# Substitutions in an antibody Fv against an HNH domain-containing protein

The target, an HNH domain-containing protein from Candidatus Edwardsbacteria: MFFSEQTLKKAWARAEGKCESTKVVDGRKVPCSRGLHWDKHGMLHEPEGWLARHRVQLANGIIDIAANCEVVCRECHRQATLETG

The starting Fv: VH: EVQLQESGPSLVKPSQTLSLTCSVTGDSVTSLEWSWIRKFPGNKLEYMGYIAYNGKINYHPSLKSRISITRDTSKNQYYLQLNSVTTEDTATYYCARLTLPYWGQGTSVTVSS VL: DIVLTQSPATLSVTPGDSVSLSCRASQSISDYLHWYQQKSHESPRLLIKYAKQLASGIPSRFSGSGSGTDFTLSINSVETEDFGMYFCQQTYTTPLTFGGGTKLEIK

Modelled complex:
């Protein structure tokens, strides 16, 4: 399930073109704030690539609002993702 | 277990279109990045392009004018079309998931009259 | 395009030897460098991901090191099943690129 373009634009405006996730530096959580590019949505093999992550995931459908849409860089996505067999 | 399998012709004539299918089991073609890669005689590997989870496409710039990558989510398949082939397109073609990679077995394609 | 230069092109060894294979990138790719093994008539097999992480099911005699532009794949005590081609690949930016390969062969 995918966010609407309206939701993506609102989330992007809130993010100010930066990753909204946190990363761990010396045992503390700090904002990532990596610079991203709007046109590189879904392009995770680019330095400025990003994805729209669901804060709340439904089994059947989507909560299609900007509050549920997190703008995340590829590095933060990679670190949160576990490989499944 | 994720498995990928290429299918299509093994012989294509110059100037024709090469069409290949990748059949995927164990994962959805909408989950990650699904790519086509080829290996030339002489062991040179070339990335050709991918289709991302959200349907966005990236093509190698050298192929952009004649390549098409598409998918059919109901069949869990994705496809390669390469137009106007020449003998220089003779290679083993692989489909592969880029992130957390799995590769197909590869299919040998010869371009010859 | 990011060029990956692998050396040596061919490495002849006896089983039991320890070896190192080099991959150098034309610009920094951070740790977005992966190592594959490919034997004749087989698909590539992932050995090392993100420069240093051993892939699932790969023997611990394989290891990776490096960051930025200089990367090394090490094989401690080569076994007979290790002979074949080795490729590095970068996923830092498109177009994704592969090195020219190193052939590991029996002396």
């Amino acid at each position: 399930m995918f966010f609407s373009e309206q939701t993506l634009k609102k989330a992007w405006a809130r993010a100010e073109g930066k990753c909204e996730s946190t990363k761990v530096v010396d045992g503390r959580k700090v904002p990532c704030s990596r610079g991203l590019h709007w046109d590189k949505h879904g392009m995770l093999h680019e330095p400025e690539g990003w994805l729209a992550r669901h804060r709340v995931q439904l089994a059947n459908g989507i909560i299609d609002i900007a509050a549920n849409c997190e703008v995340v860089c590829r590095e933060c996505h990679r670190q949160a993702t576990l490989e499944t067999g | 277990e994720v498995q990928l399998q290429e299918s299509g012709p093994s012989l294509v004539k110059p100037s024709q279109t090469l069409s290949l299918t990748c059949s995927v089991t164990g994962d959805s073609v909408t989950s990650l990045e699904w790519s086509w890669i080829r290996k030339f005689p002489g062991n040179k590997l070339e990335y050709m392009g991918y289709i991302a989870y959200n349907g966005k496409i990236n093509y190698h710039p050298s192929l952009k004018s004649r390549i098409s990558i598409t998918r059919d989510t109901s069949k869990n398949q994705y496809y390669l079309q390469l137009n106007s082939v020449t003998t220089e397109d003779t290679a083993t073609y692989y489909c592969a998931r880029l992130t957390l990679p799995y590769w197909g077995q590869g299919t040998s394609v010869t371009v010859s009259s | 395009d990011i060029v990956l230069t692998q050396s040596p092109a061919t490495l002849s060894v006896t089983p039991g030897d320890s070896v190192s294979l080099s991959c150098r990138a034309s610009q920094s790719i951070s740790d977005y460098l992966h190592w594959y093994q490919q034997k004749s008539h087989e698909s590539p097999r992932l050995l090392i991901k993100y420069a240093k992480q051993l892939a699932s099911g790969i023997p611990s005699r394989f290891s990776g090191s490096g960051s930025g532009t200089d990367f090394t794949l090490s094989i401690n005590s080569v076994e007979t099943e290790d002979f074949g081609m080795y490729f590095c690949q970068q996923t830092y930016t498109t177009p994704l690129t592969f090195g020219g390969g190193t052939k590991l062969e029996i002396k």

All structures and binding outcomes here are computed predictions, not measurements. Numbering is sequential along each chain. Binder residues carry VH or VL, and unprefixed residues belong to the target.

The site combines a loop and a helix. On the loop, VH Glu33, VH Tyr50, VH Leu98, VL Thr94 and VL Leu96 surround His45, while CDR-H2 reaches Asp39, His41 and Met43. On the helix, VL Tyr32 hydrogen-bonds to Arg74 and Glu75, and VL Asp31 forms a salt bridge with Arg78.

## VH L100N and VL T91E

Is this candidate predicted to bind worse than the starting design?

Result: Yes, worse. VL Glu91 adds packing and a hydrogen bond to His45, but VL Thr93 loses its hydrogen bond to Glu46, and VL Thr94 its backbone bond to His45. VH 100 makes no steady contact before or after. The start remains the working design.

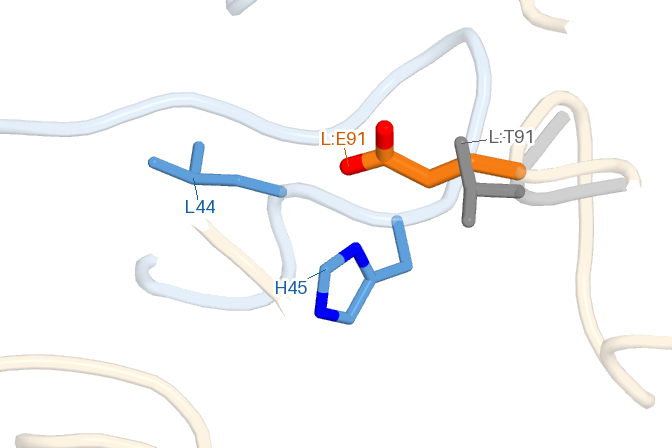
VL T91E near Leu44 and His45, with the old side chain gray, the new one orange and target residues blue. Only one of the repeated predictions is pictured each time, with dashes for its possible hydrogen bonds; the text goes by what most predictions agree on, which may be fewer bonds.

## VH Y53L

Is there any binding benefit from this substitution?

Result: Yes, a predicted benefit. Leucine keeps the packing on Gly42 and Leu51, giving up tyrosine's Phe2 contact and His41 hydrogen bond. VH Glu33 gains contacts with Leu44 and VL Thr91 with His45, while VH Lys56 releases His41 and VH Leu98 releases His45. The smaller side chain may let the loop settle differently. VH Y53L enters the working design.

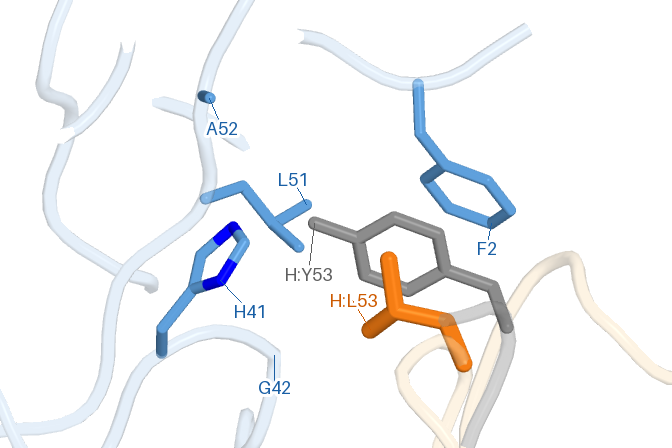
VH Y53L near Phe2, His41, Gly42 and Leu51.

## VL T91K

Is this a gain-of-affinity substitution?

Result: No, predicted affinity falls sharply. Lysine still lies against His45, but the position's backbone hydrogen bond to Arg74 disappears. VH Glu33 also loses Leu44, and VH Tyr50 loses His45, suggesting that the long side chain disturbs the loop in this background.

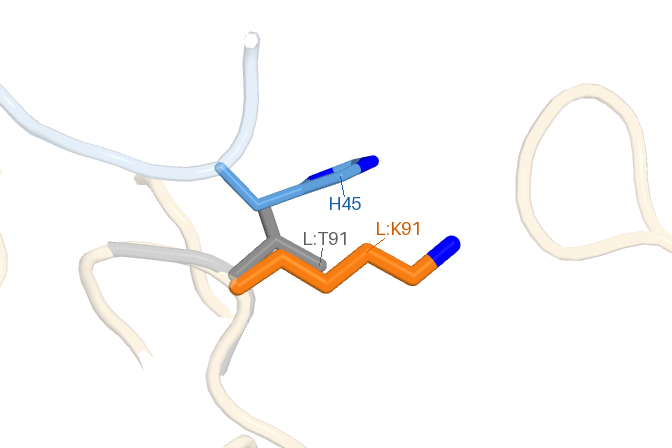
VL T91K beside His45.

## VH N58D and VL T91K

Is this candidate worth synthesizing for tighter binding?

Result: No, it is expected to bind worse. VL Lys91 again lacks the Arg74 bond, and VH Glu33 again loses Leu44. VH 58, which has no steady contact in the working design, now places a negative charge near Glu46.

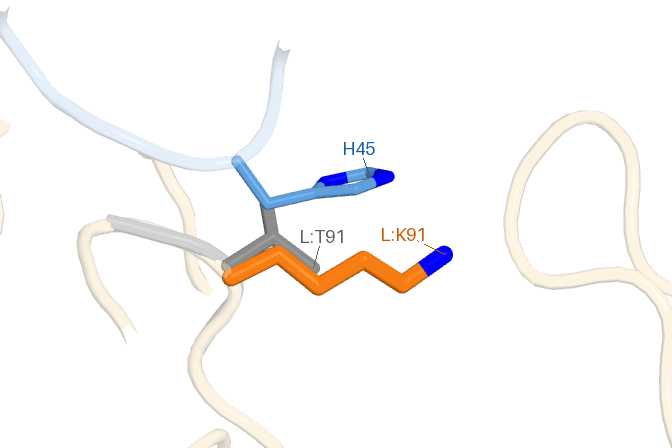
VL T91K next to His45.

## VH Y50L and VL Y92L

Do these substitutions make the binder less effective?

Result: Yes, far less effective in the prediction. VH Leu50 only grazes His45, where tyrosine packs, and VL Leu92 keeps its backbone bond to Arg74 but loses Pro47. VL Tyr32 also loses its Arg74 hydrogen bond. Flat aromatic faces may suit the histidine and proline rings better, though the two effects cannot be separated.

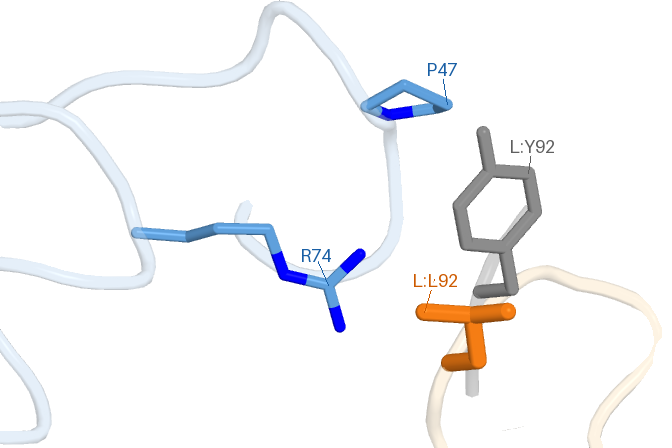
VL Y92L near Pro47 and Arg74.

## VH Y50I

Does this candidate bind worse than the working design?

Result: Yes, modelled binding is worse. Isoleucine still packs against His45, and VH Glu33 even gains a hydrogen bond there, so the contacts do not explain the decline. A preference for an aromatic ring would fit both replacements at VH 50.

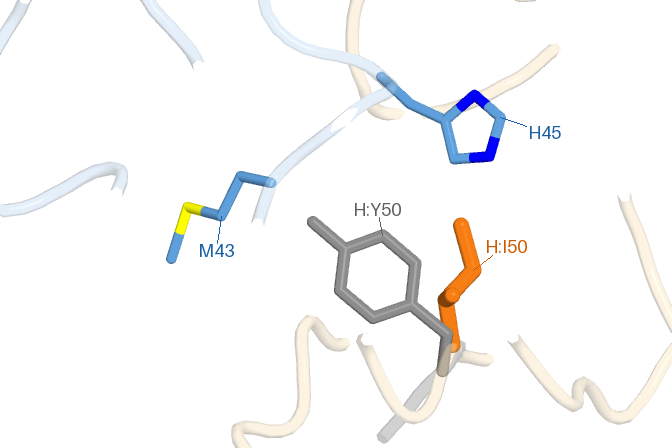
VH Y50I near Met43 and His45.

## VH L32F and VL T91V

Does this pair bring any binding benefit?

Result: None; it is a predicted liability. VH Phe32 loses leucine's faint contact with Leu44. VL Val91 merely brushes His45 and Arg74, without the backbone hydrogen bond. His45 gains contacts with VH Glu33 and VH Leu98 but loses VH Tyr50 and VL Leu96.

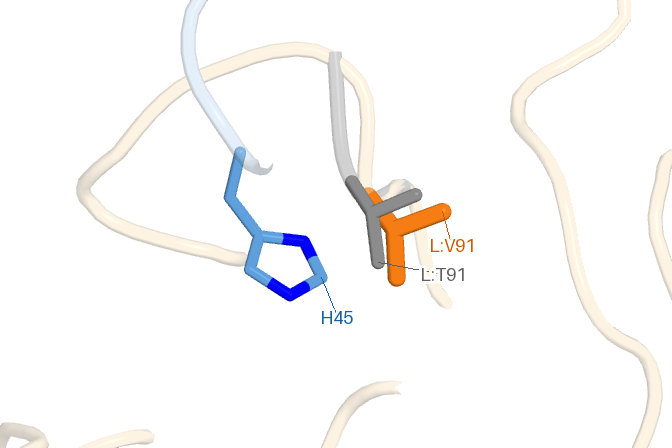
VL T91V beside His45.

## VH L32I and VH E33D

Do these substitutions raise affinity?

Result: No, predicted affinity is about unchanged. The shorter VH Asp33 holds His45 but gives up Met43 and Leu44. VH Ile32 now packs against Leu44 and VH Tyr50 against Met43, which may compensate. The working design still carries only VH Y53L.

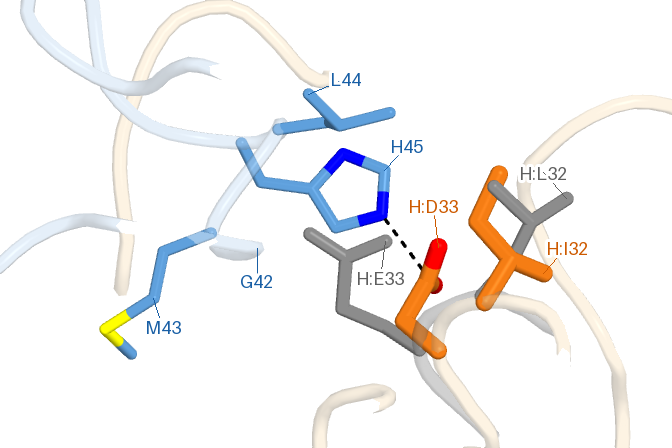
VH E33D and VH L32I near Gly42, Met43, Leu44 and His45.

## VH L32G and VL T91K

Is this candidate worth making if the goal is tighter binding?

Result: Likely yes, as predicted binding improves. Glycine removes a side chain that only skims Leu44. VL Lys91 now keeps the backbone bond to Arg74 and does not pack against His45. VH Glu33 trades its Leu44 contacts and His45 packing for a His45 hydrogen bond, while VH Asn58 gains Met43 and VH Leu98 regains His45. Since lysine alone is harmful, glycine may change how it is accommodated. Both substitutions join the working design.

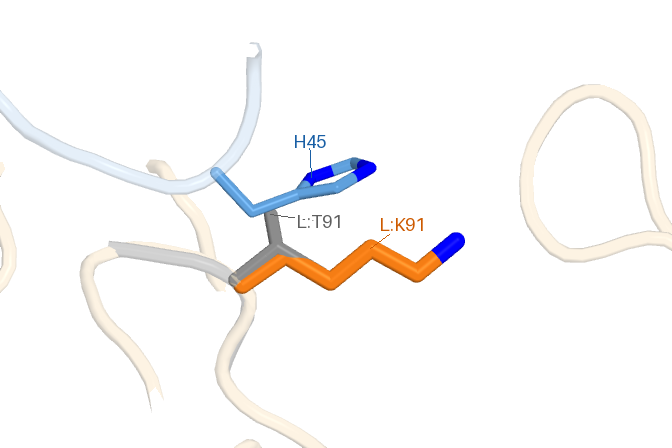
VL T91K shown with His45.

## VH L53Y and VL K91S

Does this pair leave the binder less effective?

Result: Yes, computed binding is weaker. VH Tyr53 recovers its original packing and His41 hydrogen bond, and VL Ser91 keeps the Arg74 bond, but VH Glu33 loses its hydrogen bond to His45. This agrees with the earlier preference for leucine at VH 53, although serine may contribute.

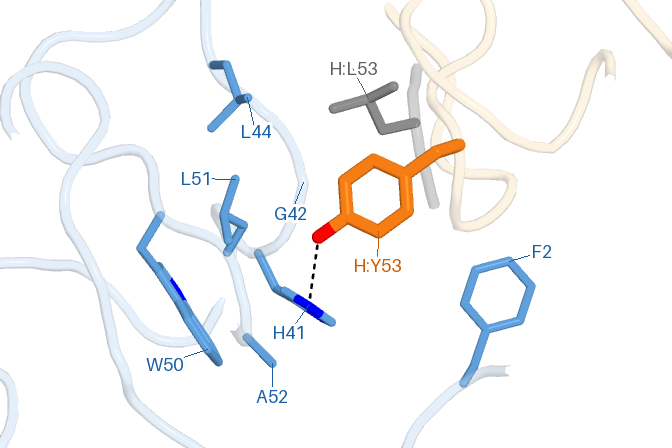
VH L53Y near Phe2, His41, Gly42, Leu44 and Leu51.

## VL I29V

Is this candidate a worse binder than the working design?

Result: No, it is predicted to be about equivalent. Neither side chain contacts the target steadily. Elsewhere, VL Thr94 gains a backbone hydrogen bond to Glu46 as VL Tyr32 loses its bond to Arg74. The substitution is not kept.

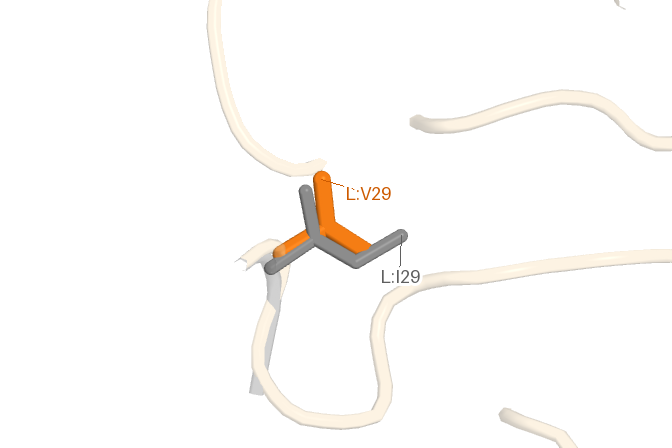
VL I29V, with no target residue close enough to draw.

## VH N58D and VH L100G

Is there a binding benefit from this pair?

Result: Yes, a predicted benefit. VH Asp58 gives up Met43 packing and sits near the like-charged Glu46, while VH Tyr50 picks up Met43 and VH Leu98 loses His45. These contacts do not explain the gain. VH Gly100 has no steady target contact but might act through the shape of CDR-H3. Both substitutions are carried forward.

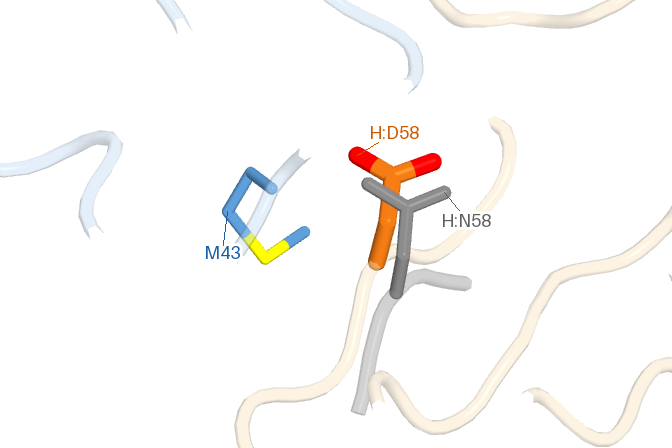
VH N58D beside Met43.

## VH N54P and VL Y32K

Are these gain-of-affinity substitutions?

Result: No, predicted affinity drops greatly. The candidate cannot be placed reliably on the target, so its contacts are unknown. Proline removes the side chain of VH Asn54, a hydrogen-bond partner of the His41 backbone. Lysine replaces the tyrosine holding Arg74 and Glu75 and could be repelled by the nearby arginines. Either change might be responsible.

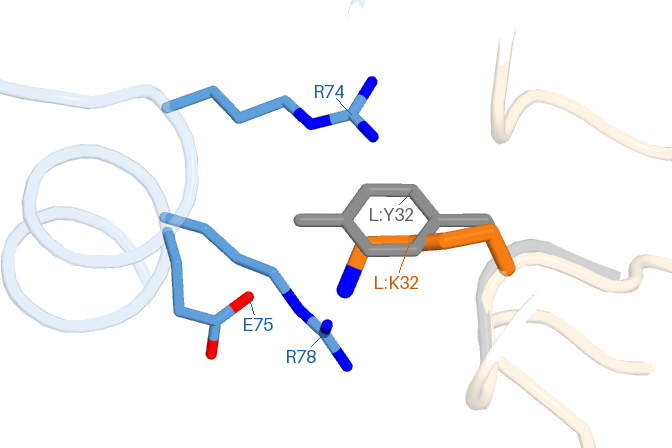
VL Y32K, laid onto the earlier design's pose, near Arg74, Glu75 and Arg78.

## VH A52P

Does this candidate merit synthesis for tighter binding?

Result: No, it is expected to bind worse. Proline, like alanine, makes only glancing contact with Gly42 and Met43. Despite gains at Leu44 and Glu46, VH Lys56 loses its hydrogen bonds to the Asp39 and His41 backbone, and VH Tyr50 loses Met43. Proline may distort CDR-H2.

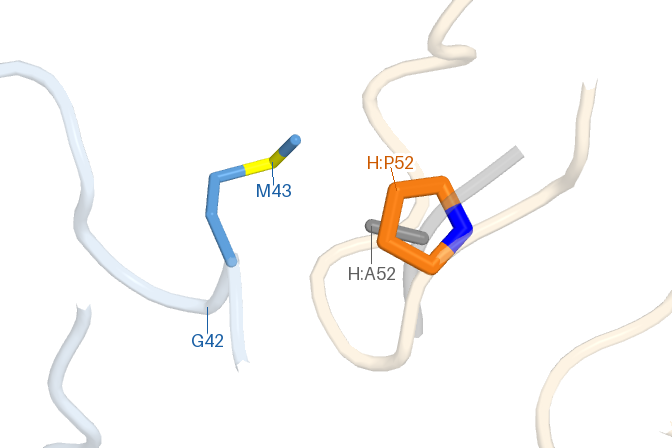
VH A52P near Gly42 and Met43.

## VL K91T and VL L96Y

Do these substitutions render the binder less effective?

Result: Yes, modelled binding is much weaker. VL Tyr96 packs against His45 more fully than leucine does, but VL Thr91 lacks the Arg74 bond, VL Thr94 loses its backbone bond to His45, and VH Tyr50 loses Met43. The larger ring may crowd the loop, though its effect is not isolated.

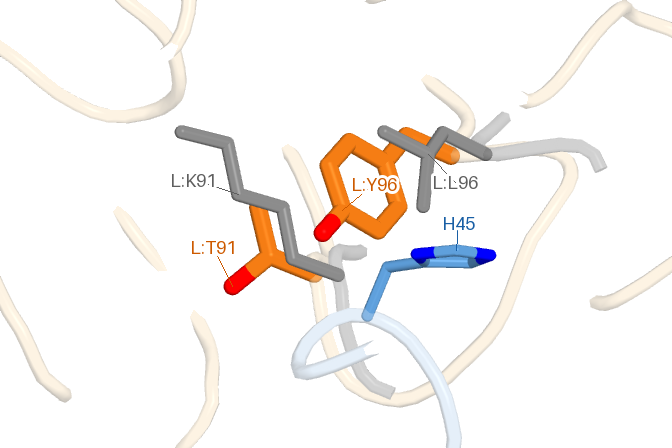
VL K91T and VL L96Y beside His45.

## The final design

The best design carries VH L32G, VH Y53L, VH N58D, VH L100G and VL T91K. It is predicted to bind far better than the start, with a confidently modelled interface.

Its sequence: VH: EVQLQESGPSLVKPSQTLSLTCSVTGDSVTSGEWSWIRKFPGNKLEYMGYIALNGKIDYHPSLKSRISITRDTSKNQYYLQLNSVTTEDTATYYCARLTGPYWGQGTSVTVSS VL: DIVLTQSPATLSVTPGDSVSLSCRASQSISDYLHWYQQKSHESPRLLIKYAKQLASGIPSRFSGSGSGTDFTLSINSVETEDFGMYFCQQKYTTPLTFGGGTKLEIK

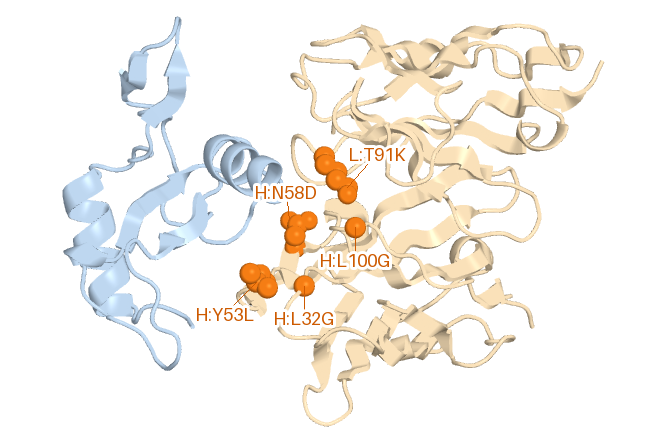
The final complex, with the target pale blue, the binder pale orange and side chains that differ from the start as orange spheres.

## What this target wants

Along the target loop, the predictions favor an acidic side chain at VH 33 for His45 and tyrosine at VH 50 against Met43 and His45. They also favor keeping the polar VH Asn54, VH Lys56, VL Thr93 and VL Thr94, which hydrogen-bond to the loop's backbone or to Glu46. Leucine is preferred to tyrosine at VH 53.

At the helix, the favored design keeps VL Asp31 opposite Arg78 and VL Tyr32 against Arg74 and Glu75. The backbone at VL 91 and VL 92 holds Arg74, and VL Tyr92 also covers Pro47.

The predictions argue against aliphatic replacements at VH 50, proline in CDR-H2, and changes that cost CDR-L3 its backbone hydrogen bonds. VL Lys91 and VH Asp58 depend on context: they are favored only in designs that also carry VH Gly32 and VH Gly100, respectively, so each is best kept with its partner.